Q: How can a nanobody grip a largely helical surface where hydrophobic side chains lie among charged and polar ones? That is the problem posed by this bacterial DUF4180 domain-containing protein.

Target sequence: MKFIIHNLNNTSAIELLTDEKCFQSEQDALDLMANVDYQFNSRKIIVHKENVDENFFNLRTGLAGGILQKFTNYKVRLAIVGDFTNYSSKSFRDFMYESNKNKLIMFLPDLDTALKEFES

Starting nanobody: ELQLVESGGGLVQAGGSLTVSCAASGDVLNIVLIGWSRQAPGKERELVAEILGRHLINYADTVKGRFTISRDNAKNTLYLQMNSLKPEDTAMYYCAARYKRGGEPILHWGQGTQVTVSG

The two are predicted to dock like this:
């Protein structure tokens, strides 16, 4: 597990680099938040869509809801970056729309957008 | 092997304050999550407060604003300061830590310390 530090004007955002899938479980999300807090004292995390476990994107598994609840509980902000335009599930599109309004967990098209969101 | 020892429980009047402590020893470097849970007679054990990593704190809604969790890393000791205590806070208070050994998370519990709130 490797990290890129993005030093912004008043904060740092931490981008996860991995060869493996992340968010395979709620425990995996807790481990990520702990590592980022431990190493960088940051509450702003960026992951790439292609590194997120496919079950996260299937709302029937409950994985997305459980993980987002953990981020909410610890007040850690998350940006998942990638191309979300091809999702056919209405329920997941609605989920992303509502999540983006809260700005705690965001589904964004690219890294630059995520960095701008974390700067504010 | 990780060991957790709670102390500081006792009898206190409603509205009063009490601090409980948890001394951690042994395999302390691998702790990912450490916190307090409580169990009242006839009820299920419930989360009270926990620390994830170094600084990420979560409180149960029933104790927010009244209880404060803190950690002294030099002493490997976890604290729970309980203010404005209510009879409903009467319970056995357990220290718990989750740590990673060989890739699997392991949950360890202390023996507990009794807190009794009268009045």
């Amino acid at each position: 597990m490797k990290f890129i530090i993005h030093n912004l004007n008043n904060t740092s955002a931490i981008e996860l680099l991995t060869d493996e899938k992340c968010f395979q479980s709620e425990q995996d999300a807790l481990d990520l938040m702990a590592n980022v807090d431990y190493q960088f004292n940051s509450r702003k995390i960026i992951v790439h869509k292609e590194n997120v476990d496919e079950n996260f994107f299937n709302l029937r598994t409950g994985l997305a809801g459980g993980i987002l609840q953990k981020f909410t509980n610890y007040k850690v902000r998350l940006a998942i970056v990638g191309d979300f335009t091809n999702y056919s599930s209405k329920s997941f599109r609605d989920f992303m729309y509502e999540s983006n309004k809260n700005k705690l967990i965001m589904f964004l098209p690219d890294l630059d957008t995520a960095l701008k969101e974390f700067e504010s | 092997e990780l060991q957790l020892v709670e102390s500081g429980g006792g009898l206190v009047q409603a509205g009063g304050s009490l601090t409980v402590s948890c001394a951690a020893s042994g395999d302390v470097l691998n702790i990912v999550l450490i916190g307090w849970s409580r169990q009242a007679p006839g009820k299920e054990r419930e989360l009270v407060a926990e620390i994830l990593g170094r600084h990420l704190i979560n409180y149960a809604d029933t104790v927010k604003g009244r209880f404060t969790i803190s950690r002294d890393n030099a002493k490997n000791t976890l604290y729970l300061q309980m203010n404005s205590l209510k009879p409903e806070d009467t319970a056995m208070y357990y220290c718990a830590a989750r740590y990673k050994r060989g890739g699997e998370p392991i949950l360890h519990w202390g023996q507990g310390t009794q807190v009794t709130v009268s009045g």

A: It has to cover the greasy groups while finding partners for the polar ones. Here the binder uses mainly its CDR2 loop, with further contacts from CDR3. All structures and binding outcomes are computational estimates, and none has been measured. Numbering is sequential along each chain, not an antibody scheme, and substitutions are always in the binder. Each candidate is built on and compared with the best design so far, called the reference.

Q: Say whether R98Q raises predicted binding.

A: It does, and this candidate becomes the reference. In CDR3, arginine hydrogen-bonds to target Q27 and rests against it. Glutamine keeps only the hydrogen bond, which suggests that a shorter, neutral partner is enough.

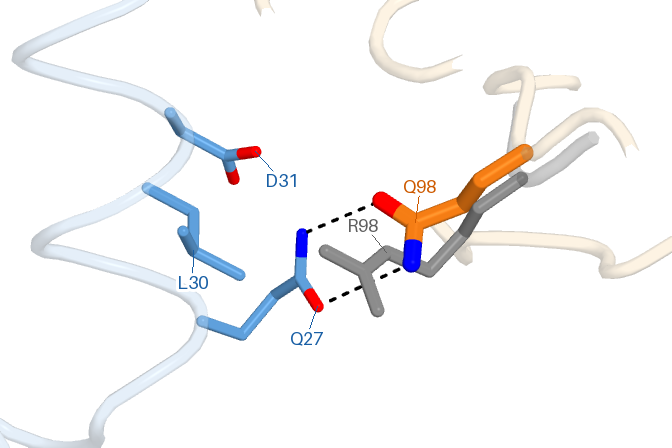
R98Q beside target Q27, L30 and D31, with the old side chain gray, the new one orange and target residues blue. Each close-up shows one of several predicted models, with close polar atoms joined by dashes; the discussion ignores those that don't recur across predictions.

Q: Would swapping the reference for the Q98H candidate improve our hit?

A: No, a large predicted setback. Histidine only grazes target Q27 and loses the hydrogen bond, perhaps because its rigid ring cannot reach where the flexible amide does.

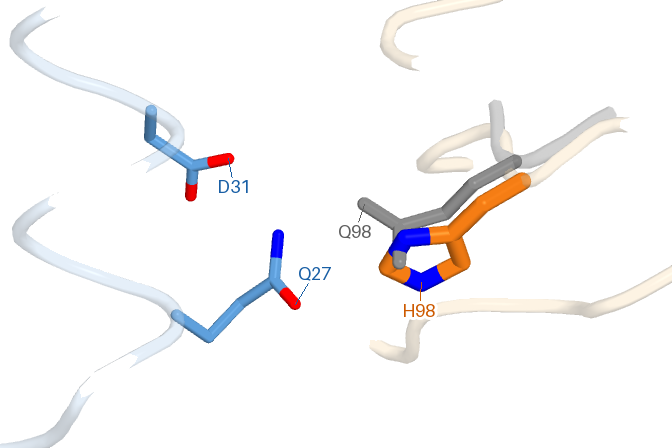
Q98H beside target Q27 and D31.

Q: Tell me whether the candidate with L52R and H55Y gains or loses affinity.

A: It loses a great deal of predicted affinity. In the reference's CDR2, L52 nestles against target L30, M33, A34 and Y74, while binder H55 hydrogen-bonds to target D37, N41 and R43. The candidate cannot be placed reliably. A charge in that hydrophobic patch may be costly, but neither substitution is isolated.

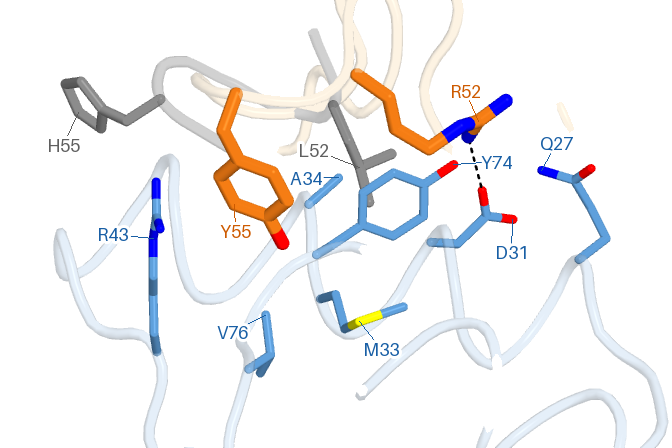
L52R and H55Y with target Q27, D31, M33, A34, R43, Y74 and V76.

Q: Estimate whether L52M with K100V improves, impairs or maintains binding.

A: It is expected to impair it severely. Methionine reshapes the side chain facing the hydrophobic patch, and valine cannot replace the CDR3 lysine's salt bridge to target D31. Either could matter, and the modelled pose is too uncertain to show new contacts.

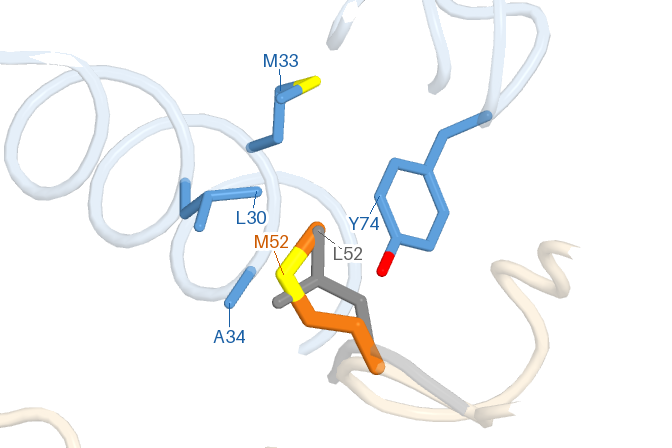
L52M with target L30, M33, A34 and Y74.

Q: How does the candidate with H55E and L56Y fare against the reference?

A: Far worse in the prediction, again without a dependable pose. Binder L56, in CDR2, normally sits among target M33, D37, R43, Y74 and V76. Tyrosine may fit poorly there, and glutamate at 55 may repel target D37. The reference still carries only R98Q.

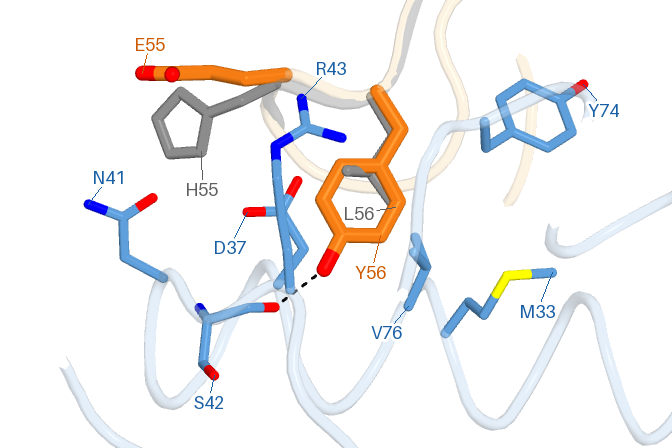
H55E and L56Y with target M33, D37, N41, S42, R43, Y74 and V76.

Q: After R54L, does the binder attach better than before?

A: Yes, it is predicted to attach better, and R54L is kept. Both CDR2 residues lie against target Y38 and hydrogen-bond to target D37 through their backbone. The unchanged contacts don't explain the gain, though leucine may suit the aromatic neighbour better.

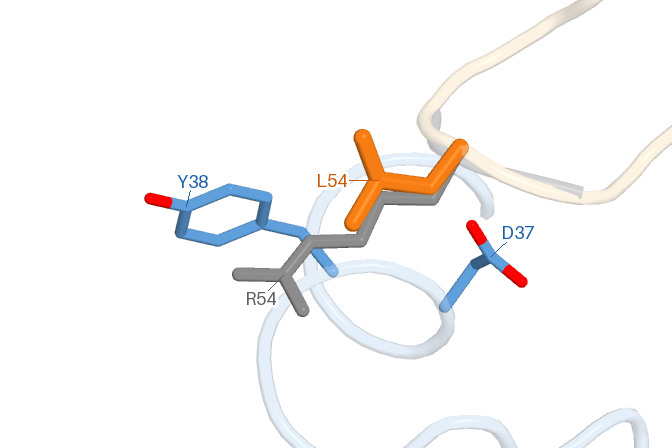
R54L beside target D37 and Y38.

Q: Say whether L33I raises binding.

A: It doesn't; predicted binding is flat, so leucine stays. This CDR1 position trades a glancing touch on target Y74 for packing against target L30, with no apparent net benefit.

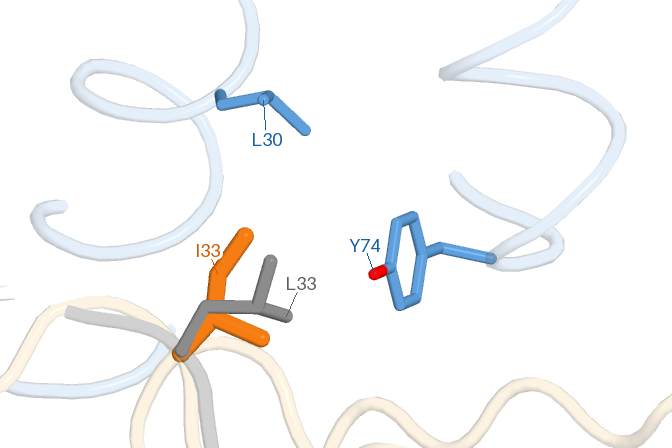
L33I beside target L30 and Y74.

Q: Would adopting H55R with Q98K improve our hit?

A: No, a predicted setback, so the pair is dropped. Arginine at 55 keeps hydrogen bonds to target D37, N41 and R43 and adds a salt bridge to D37. Lysine at 98, however, loses the hydrogen bond to target Q27. That loss may dominate, though this candidate cannot separate the two.

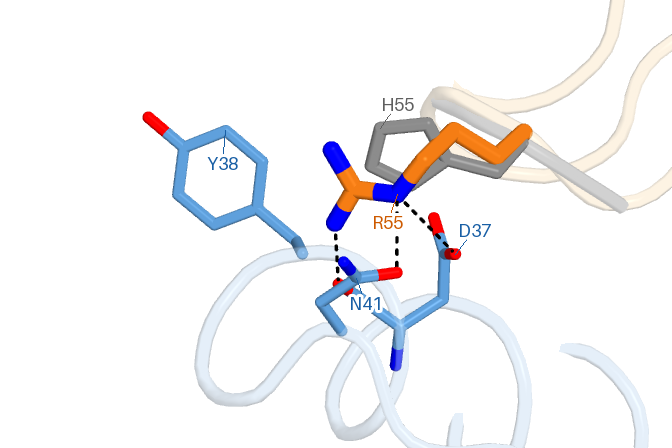
H55R beside target D37, Y38 and N41.

Q: Does the candidate with N58Y and K100R gain or lose affinity?

A: It gains predicted affinity, and both substitutions enter the reference. At CDR2 position 58, asparagine touches target Y74, whereas tyrosine covers target N73 too. Arginine at 100 preserves the salt bridge to target D31, while binder E50 stops packing against target Y74. Broader coverage may help, but the credit belongs to the pair.

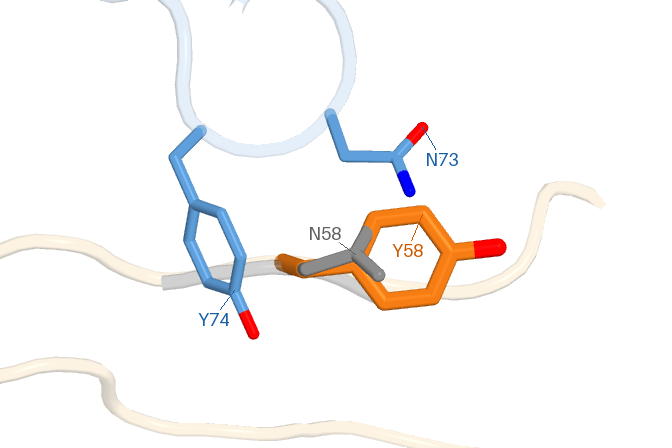
N58Y beside target N73 and Y74.

Q: Estimate whether V32I with H55R improves, impairs or maintains binding.

A: It is expected to improve it, and both are carried forward. In CDR1, isoleucine merely brushes target Q27, D31 and A34, as valine does. Arginine at 55 adds a salt bridge to target D37 and a hydrogen bond to that residue's backbone. Those look attractive, but they don't establish which substitution helps.

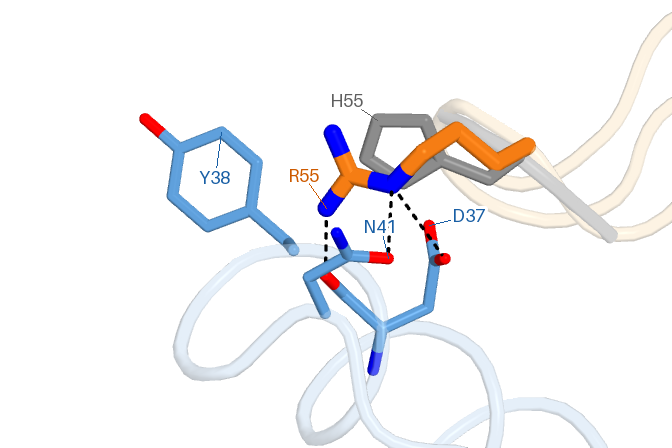
H55R with target D37, Y38 and N41.

Q: How does L56Y alone fare against the reference?

A: It is predicted to fare far worse. Tyrosine retains leucine's neighbours and adds a hydrogen bond to the backbone of target S42, while binder I31 gains a backbone hydrogen bond to target Y38. These contacts don't explain the drop; the larger ring may be awkward to accommodate.

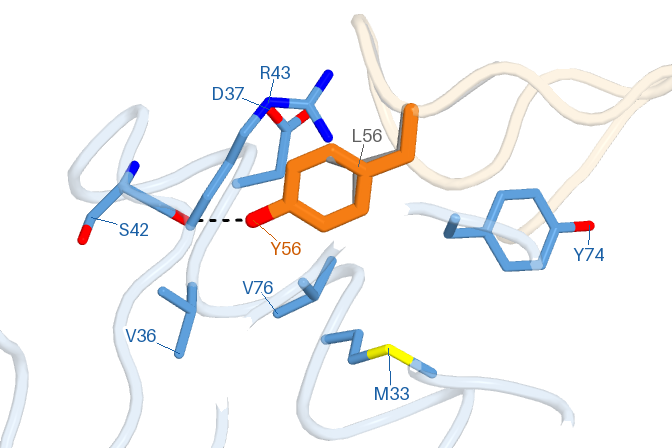
L56Y among target M33, V36, D37, S42, R43, Y74 and V76.

Q: After Y58L, does the binder attach better?

A: No, it is modelled to attach about as before, so tyrosine stays. Leucine also lies against target N73 and Y74, and binder E50 regains its packing with target Y74. An aromatic ring seems unnecessary here.

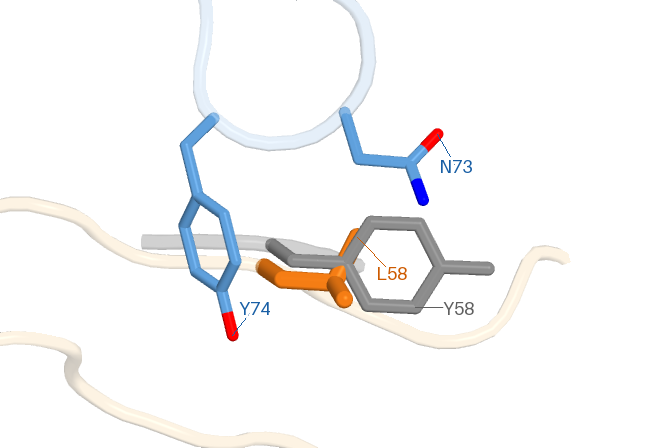
Y58L beside target N73 and Y74.

Q: Say whether the reversal R55H raises binding.

A: It doesn't; computed binding is flat, and arginine stays. Histidine gives up the salt bridge but still hydrogen-bonds to target D37, N41 and R43. The bridge therefore seems to add little. That points to V32I for the earlier gain, although its faint contacts don't show why, and to Q98K for the setback when paired with H55R.

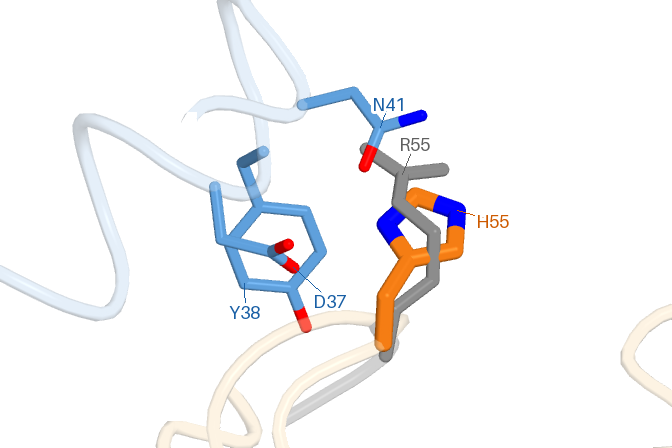
R55H beside target D37, Y38 and N41.

Q: Would swapping the reference for the Q98S candidate be an improvement?

A: No, a large predicted setback. Serine scarcely reaches target Q27 and is probably too short to make glutamine's hydrogen bond.

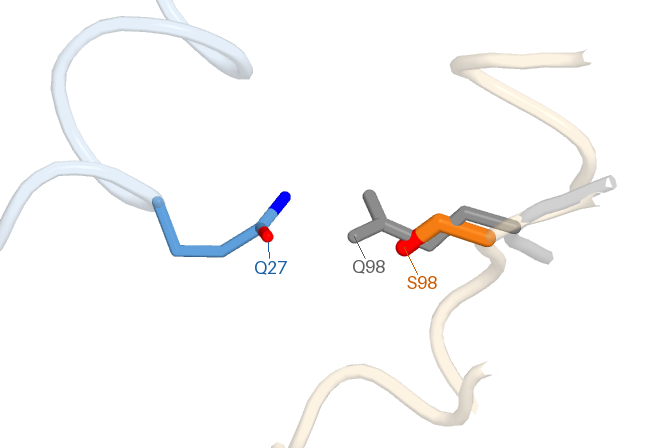
Q98S beside target Q27.

Q: Tell me whether the L54I candidate gains or loses affinity.

A: Neither; predicted affinity is about unchanged, and leucine remains. Isoleucine keeps the backbone hydrogen bond to target D37 and the contact with target Y38, so either branching pattern appears acceptable.

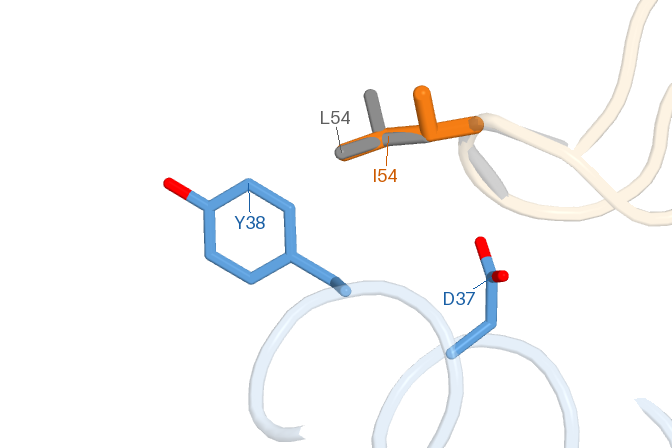
L54I beside target D37 and Y38.

Q: Estimate whether L54V with L56R improves, impairs or maintains binding.

A: It is expected to impair it greatly, so neither is kept. Valine preserves the contacts at 54. Arginine at 56 gains a salt bridge to target D37 and a hydrogen bond to target N41, but leaves target M33 and brings its charge near the target's positive R43. Binder R55 also loses its backbone hydrogen bond to that arginine. L56R looks the likelier cause, though it isn't isolated.

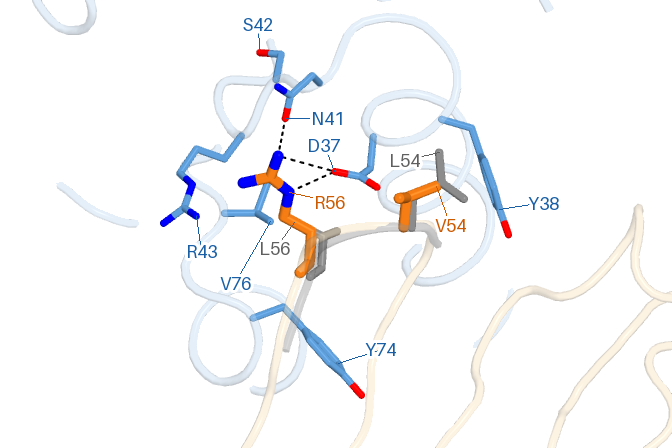
L54V and L56R with target D37, Y38, N41, S42, R43, Y74 and V76.

Q: How does the Y58M candidate fare against the reference?

A: About equally in the prediction, so tyrosine stays. Methionine rests against target N73 and Y74 just as tyrosine does, suggesting that several sizeable, largely nonpolar side chains can serve.

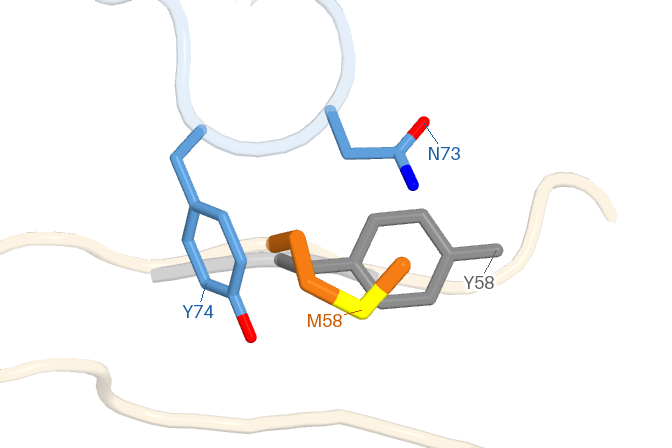
Y58M beside target N73 and Y74.

Q: Which design comes out best overall?

A: The reference carrying V32I, R54L, H55R, N58Y, R98Q and K100R. It is predicted to bind far better than the start, and its interface is modelled with confidence.

Its sequence: ELQLVESGGGLVQAGGSLTVSCAASGDVLNIILIGWSRQAPGKERELVAEILGLRLIYYADTVKGRFTISRDNAKNTLYLQMNSLKPEDTAMYYCAAQYRRGGEPILHWGQGTQVTVSG

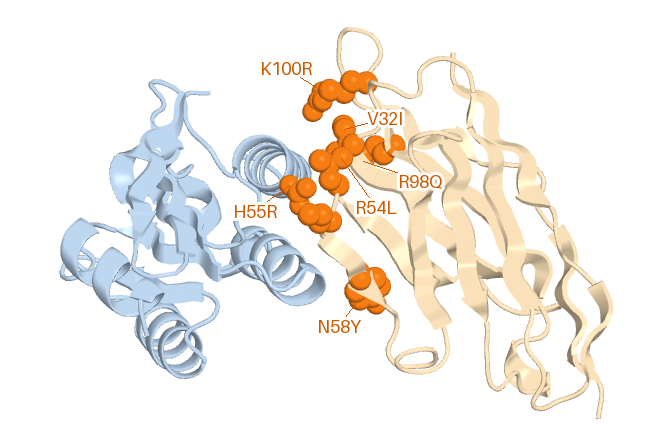
The whole final complex, with the target pale blue, the binder pale orange and side chains that differ from the start as orange spheres.

Q: What does this target want from a binder?

A: The predictions favor a hydrophobic CDR2 core, with leucines at 52 and 56 against the patch around target M33 and Y74. Leucine or isoleucine suits 54, beside target Y38, and tyrosine, leucine or methionine suits 58, over target N73 and Y74. Isoleucine is probably preferable at CDR1 position 32.

Around that core they favor polar partners: histidine or arginine at 55 for target D37 and N41, glutamine at 98 for target Q27, and a positive side chain at 100 for target D31. Binder E50 hydrogen-bonds to target Y74 and binder P105 leans on target Q27, though neither is varied.

They disfavor tyrosine at 56 and side chains at 98 that lose the hydrogen bond. Paired substitutions also warn, less firmly, against arginine at 52 or 56. An extra hydrogen bond or salt bridge does not by itself mean better predicted binding.